# Designing a minibinder against Csx16

The surface this binder covers on Csx16, a CRISPR-associated protein from Pseudomonadota, is made of a helix, the loops on either side of it and a short strand. It mixes nonpolar side chains with charged ones and exposed backbone. The binder is an 83-residue miniprotein that meets it with several strands and their connecting loops.

Target sequence: MTIWLVTRHPGAIEWVARQGIQWDKHAAHLDPCEITAGDTVIGSLPINLAAEICNRGARYFNLSLNLPAHLRGRELDAATLTACEARLEEYIVKKVNS

Starting binder sequence: NNNSYYTKKIGDITYEFFLIKNPKTGDLRIFVSRFKGDDPPEGLGYFKVEDGKLALSKAINDYKFSDEELDAVKEAYEVLKKQ

The predicted pose of the binder on its target:
Amino acid sequence: MTIWLVTRHPGAIEWVARQGIQWDKHAAHLDPCEITAGDTVIGSLPINLAAEICNRGARYFNLSLNLPAHLRGRELDAATLTACEARLEEYIVKKVNS
Amino acid sequence: NNNSYYTKKIGDITYEFFLIKNPKTGDLRIFVSRFKGDDPPEGLGYFKVEDGKLALSKAINDYKFSDEELDAVKEAYEVLKKQ
């Protein structure tokens, strides 16, 4: 059982660490071939990748936030993420047409 | 009283050290990350603090800390615990 953090963003890495979460593996990009049943993935994945890892039997936790327009495209530190109501939300994602 | 952290440069790599307290258990950990230039940072691992001593609790991506990096963790703890 492996906990993955998938992100390129330094603020996200710090924010997750400050929640008291300890992950085993970190990657800037998800390689779905490395995910096995019973793994947990934390990140902000495209929906097709979230569906793929759920299909492989992994749990998916989305790092969700309420991003105001003036912050789009900016690198956000952990304090700013908290101010944007950053939270982890579990999703089960399924592709309807396979 | 703030989100203070300690930084140290070893060569051209910048290390960041965060003292994190679990609010429910009071457990203290040091989270270590690093970056080079504008590259995305990588988390390296966590050290637990027991009786004033540091021990590696979790290595991210099976990272192996060098002696110089371990010395930096000890230095960071001594600075951060005073805050």

All structures and binding effects here are predicted by computation, with no experimental measurement behind them. Each mutant is made from the baseline, the best design so far, and compared with it. Mutations are always in the binder, and target residues are marked as such.

1. L19->F/I20->L/N61->Q. In the starting binder, L19 grazes target R18, and I20 rests on A17 and R18 in the target helix. N61, in a loop, lies against target K25 and hydrogen bonds to the backbone of target D24 and H26. Predicted binding is reduced. The mutant cannot be placed reliably on the target, and the loss cannot be assigned to any one mutation.

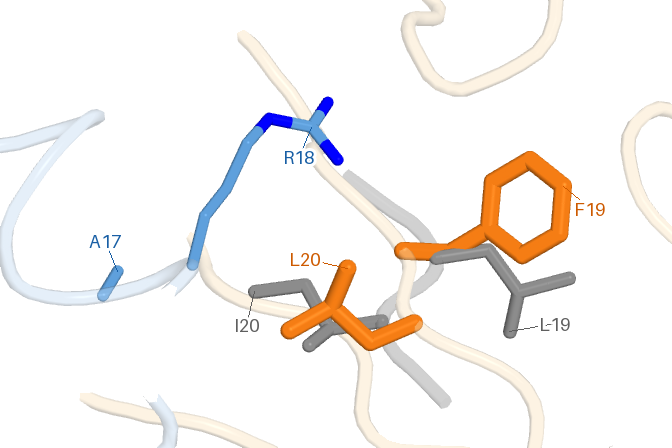
I20->L and L19->F overlaid on the baseline pose near target A17 and R18, with old side chains in gray, new ones in orange and target residues in blue. Dashes in these pictures mark polar contacts in a single prediction; the description keeps to bonds found in a majority of the models.

2. Y46->R/N61->L. Y46, on the binder's fourth strand, touches target A17 and Q22 and hydrogen bonds to the backbone of target I21, while N61 holds the target backbone farther along. This pair reduces predicted binding. No dependable bound arrangement emerges. Losing the aromatic ring, the asparagine or both could be responsible.

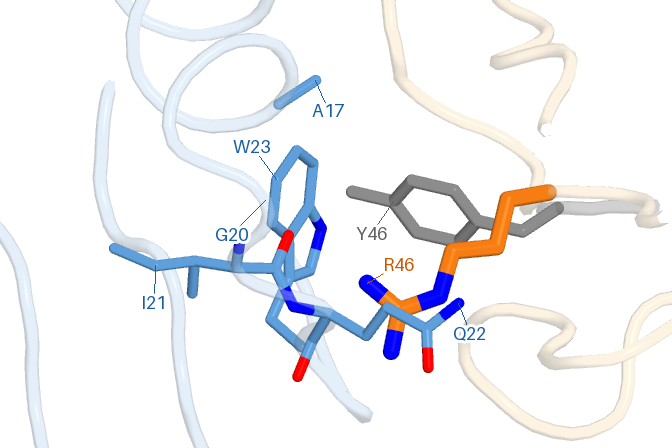
Y46->R overlaid on the baseline pose, near target A17, I21, Q22 and W23.

3. Y46->W. The same tyrosine, with its contacts to target A17, I21 and Q22, now changes alone. Predicted binding is greatly improved, and this mutant becomes the baseline. The tryptophan gives up the hydrogen bond and lies against target Q22 and W23. Its broader ring probably covers this patch well enough to outweigh the lost bond.

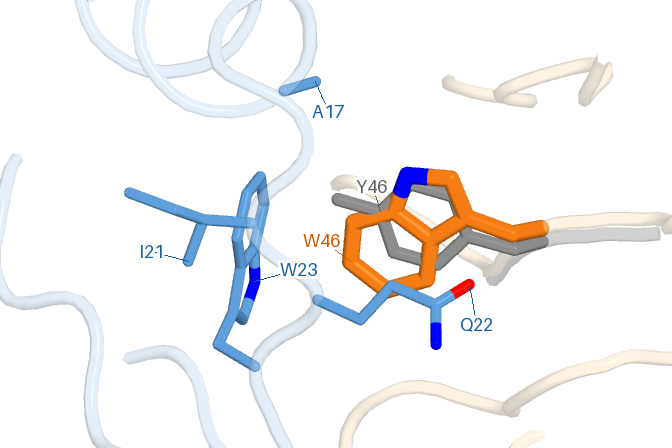
Y46->W beside target A17, I21, Q22 and W23.

4. N61->Y. An aromatic ring replaces the small amide of the residue that touches target K25 and bonds to the backbone of target D24 and H26. The result is a large reduction in predicted binding. The mutant's position on the target is uncertain, but a bulky ring may be a poor fit where the two backbones come so close.

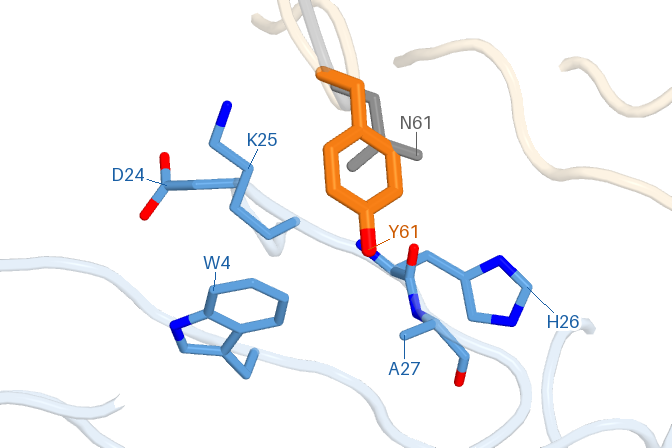
N61->Y overlaid on the baseline pose, near target W4, D24, K25 and H26.

5. R29->Y. R29, on the binder's third strand, both touches and hydrogen bonds to target Q22. Predicted binding improves by a wide margin, and Y29 joins the baseline. The tyrosine stays against Q22 without the hydrogen bond, while binder K58 gains a bond to that residue's backbone and a contact with target D24. The stiffer side chain may help its neighbours settle around the target loop.

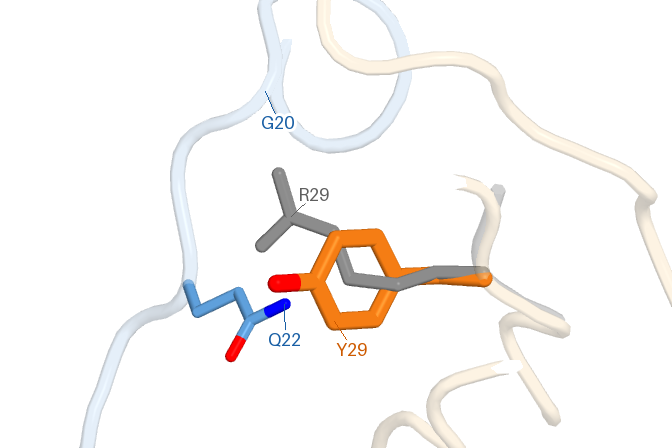
R29->Y beside target G20 and Q22.

6. N61->Y. The same mutation is applied to the new baseline, where N61 still bonds to the backbone of target D24 and H26. Again, predicted binding is greatly reduced. The tyrosine keeps both bonds and touches target K25 and H26, but binder D62 loses its salt bridge to target K25, and binder K58 no longer sits snugly against target D24. Making room for the ring seems to disturb the charged residues nearby.

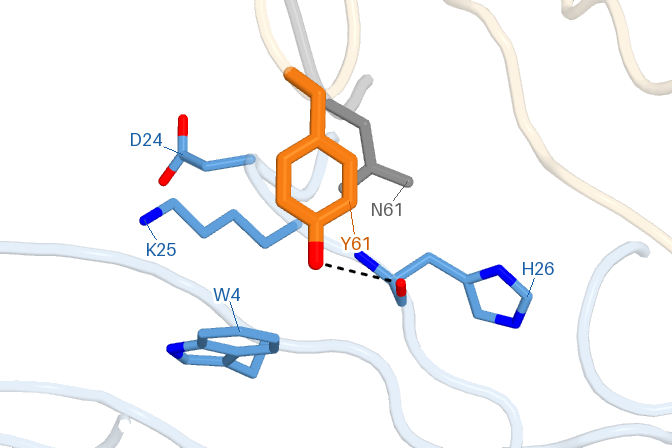
N61->Y among target W4, D24, K25 and H26.

7. K58->A. K58, on the binder's fifth strand, runs along target Q22 and D24, hydrogen bonding to the backbone of the first and forming a salt bridge with the second. With alanine, predicted binding is reduced. The short side chain only brushes target Q22, and binder S57 loses its hydrogen bond to that residue too. Both the reach and the charge of lysine probably matter.

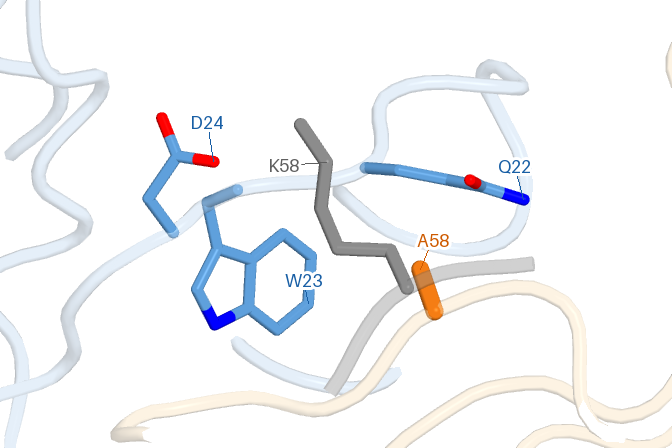
K58->A beside target Q22, W23 and D24.

8. I20->K. The nonpolar I20, on the binder's second strand, covers target A17 and R18. Predicted binding is sharply reduced. The lysine finds a salt bridge with target E14 but brings its positive charge close to target R18. The binder shifts, and its F31 loses contact with target I13, A17 and W23. One new ion pair apparently cannot pay for the repulsion and the lost hydrophobic packing.

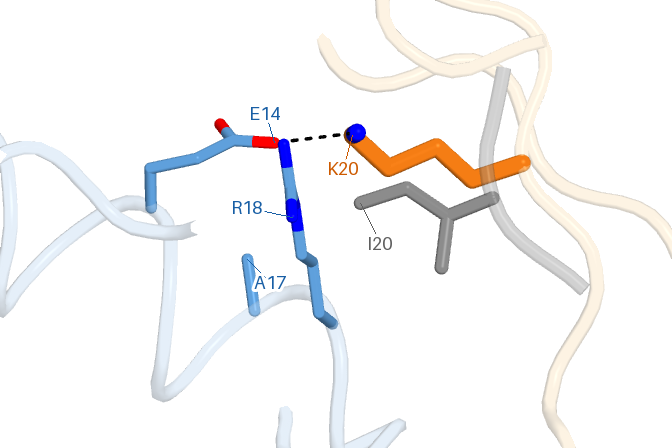
I20->K beside target E14, A17 and R18.

9. Y5->K/I13->S. Neither binder residue, Y5 in a loop or I13 on the second strand, has a lasting contact with the target. Predicted binding is improved, and both mutations are carried forward. The new residues make no steady contact either. Elsewhere, binder F35 and P40 gain contacts with target P10 and R8 respectively, while binder K58 loses its packing against target D24. The effect looks indirect, and neither mutation can be credited alone.

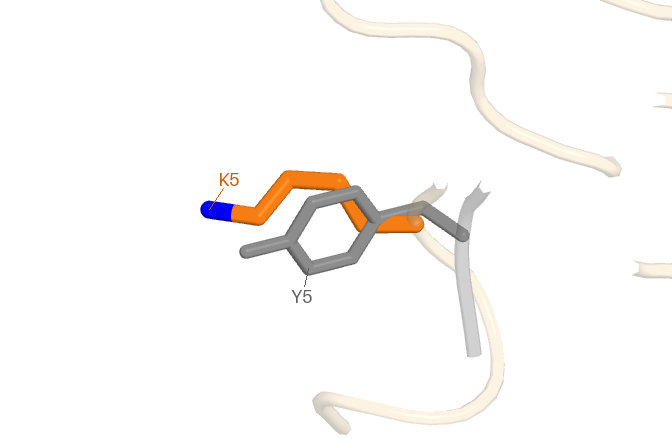
Y5->K, with no target residue close enough to draw.

10. K58->M. In this baseline, K58 touches target Q22, bonds to its backbone and pairs with the charge of target D24. Methionine reduces predicted binding. It is long enough to lie against target Q22 and W23 but makes neither polar interaction. Together with the alanine mutant, this suggests that length cannot stand in for lysine's charged tip.

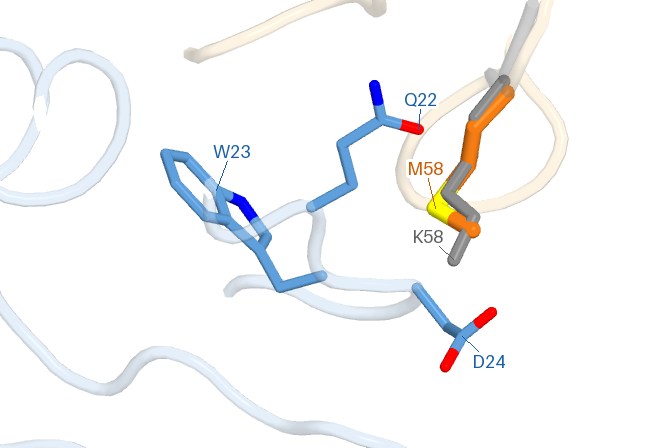
K58->M beside target Q22, W23 and D24.

11. F31->V/F35->M/N61->L. F31 sits on the hydrophobic patch formed by target I13, A17 and W23, F35 touches target P10, and N61 bonds to the target backbone. Predicted binding is greatly reduced, and the modelled complex is too uncertain to read. Valine may be too short to cover the patch and leucine may not suit the loop, but their effects cannot be separated from each other or from the methionine's.

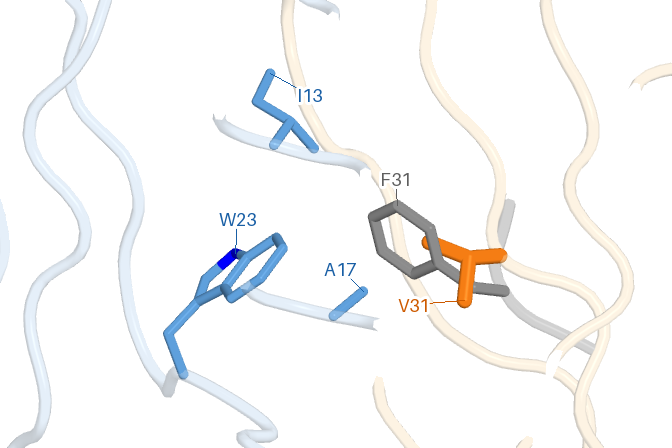
F31->V with target I13, A17 and W23.

12. I30->L. Binder I30 lies between two interface residues on the third strand but makes no consistent target contact. Predicted binding is essentially unchanged, so the baseline keeps isoleucine. Leucine does not engage the target either. Side chains alternate sides along a strand, so this one probably points away.

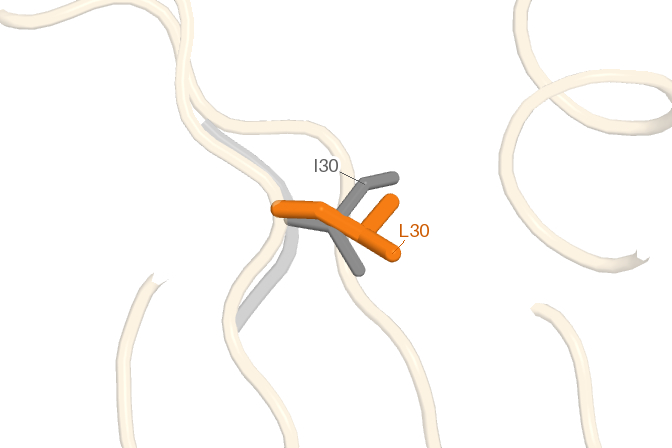
I30->L, with no target residue close enough to draw.

13. I20->Y/G43->P/W46->Q. I20 covers target A17 and R18, G43 hardly reaches target I13 and H26, and W46 lies on target Q22 and W23. Together the mutations improve predicted binding, and all three enter the baseline. Y20 keeps the helix contacts, P43 fits against target I13, W23 and H26, and Q46 touches target Q22 and bonds to the backbone of target I21. Binder K5 gains a salt bridge to target E14, and binder F18 extends onto target A17 and R18, although binder P40 leaves target R8 and binder K58 loses its backbone bond. Fuller coverage of the helix and hydrophobic patch is a plausible reason for the combined gain.

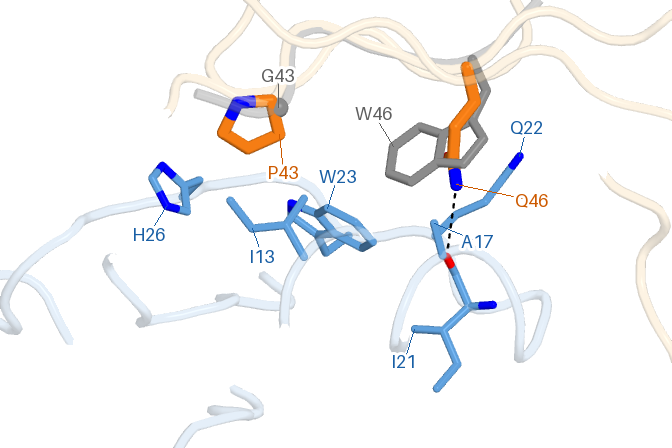
W46->Q and G43->P among target I13, I21, Q22, W23 and H26.

14. Y20->F. This removes the hydroxyl from the ring resting on target A17 and R18. Predicted binding stays about the same, and Y20 is retained. Phenylalanine makes the same contacts, which suggests that the ring does the work and the hydroxyl adds little.

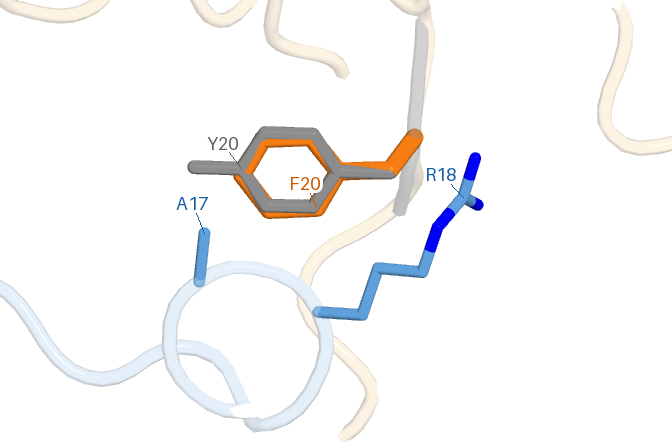
Y20->F beside target A17 and R18.

15. F35->Y. Here a hydroxyl is added to the ring that touches target P10. There is no appreciable change in predicted binding, and the baseline keeps F35. Tyrosine meets the same proline, probably because either aromatic face suits its nonpolar ring.

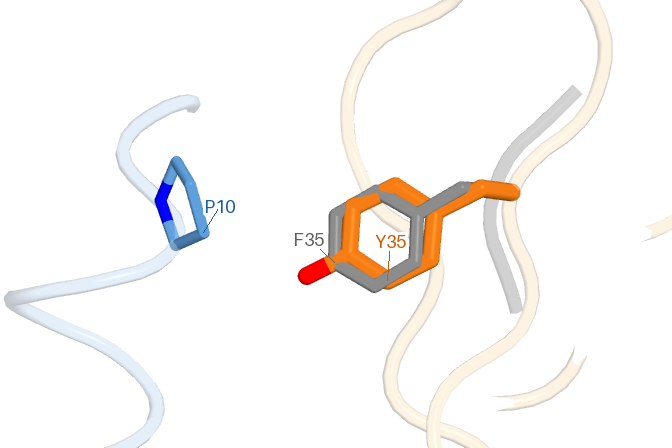
F35->Y beside target P10.

16. Y20->L/P43->G/Q46->W. Y20 rests on the target helix, P43 touches target I13, W23 and H26, and Q46 engages target I21 and Q22. Predicted binding is reduced. Leucine still covers target A17 and R18, and tryptophan returns to target Q22 and W23, but glycine makes no lasting contact. Binder K58 regains its backbone bond, while binder K5 loses its salt bridge and binder F18 withdraws from target A17 and R18. This largely reverses mutant 13 and supports the value of that combination without isolating any member.

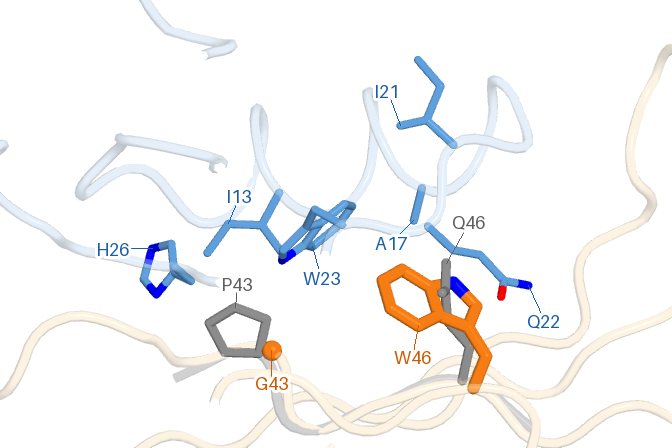
Q46->W and P43->G among target I13, I21, Q22, W23 and H26.

17. Y15->F. Y15, on the binder's second strand, has no regular contact with the target. The mutation leaves predicted binding about unchanged and is not kept. Phenylalanine also stays out of the interface. Binder F18 loses its contact with target A17, apparently at little cost.

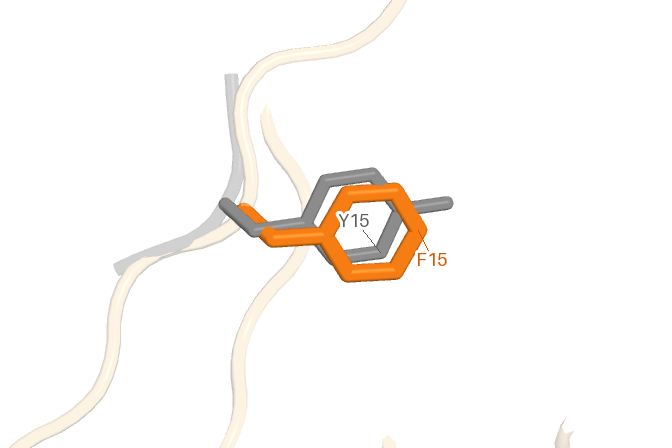
Y15->F, with no target residue close enough to draw.

18. F18->N/P41->A. F18 spans target E14, A17 and R18, while P41, in a binder loop, nestles against target R8, P10 and I13. A large reduction in predicted binding follows, and the mutant has no trustworthy placement on the target. Both mutations remove nonpolar surface facing the helix, a likely cause, though the share of each is unknown.

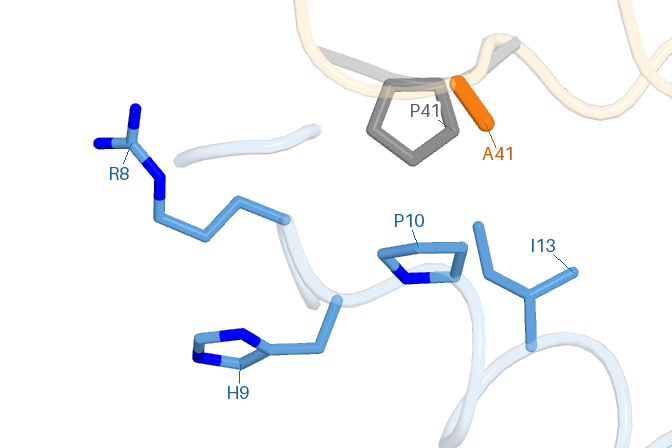
P41->A overlaid on the baseline pose, near target R8, H9, P10 and I13.

The best design overall is mutant 13. It differs from the start by Y5->K/I13->S/I20->Y/R29->Y/G43->P/Y46->Q, its predicted binding is greatly improved over the start, and its interface is modelled with confidence.

Final binder sequence: NNNSKYTKKIGDSTYEFFLYKNPKTGDLYIFVSRFKGDDPPEPLGQFKVEDGKLALSKAINDYKFSDEELDAVKEAYEVLKKQ

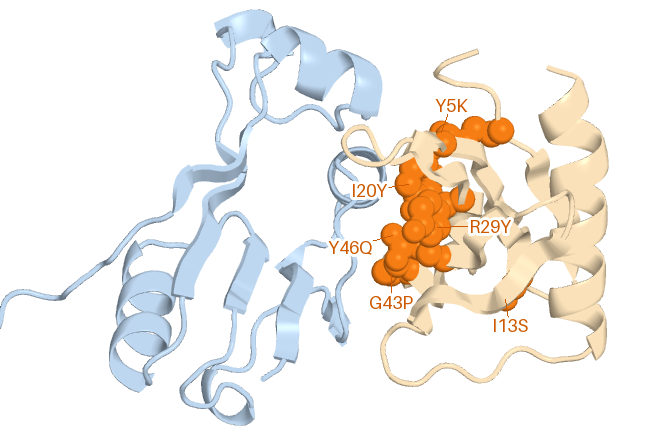
The whole final complex, with the target in pale blue, the binder in pale orange and side chains that differ from the start as orange spheres.

Against this target, the predictions favor broad nonpolar coverage of the helix and the adjoining tryptophan. Binder F31 and P43 cover target I13 and W23, binder F18 and Y20 cover target A17 and R18, and binder F35 and P41 meet target P10. Phenylalanine and tyrosine serve about equally at binder positions 20 and 35. Near target Q22, tyrosine is favored over arginine at binder position 29, perhaps indirectly, since it is not among the final design's contacts. Binder position 46 is best judged with its neighbours: tryptophan beats tyrosine alone, while glutamine is part of the best combination, with Y20 and P43.

Toward the target strand, the predictions favor polar partners: binder K58 for target D24, binder D62 for target K25, and a compact asparagine at binder position 61 against the target backbone. They argue against a bulky ring at 61, an uncharged residue at 58 and a positive charge at 20 beside target R18. Shrinking binder F18, F31 or P41 also looks risky, although that evidence comes only from combined mutations.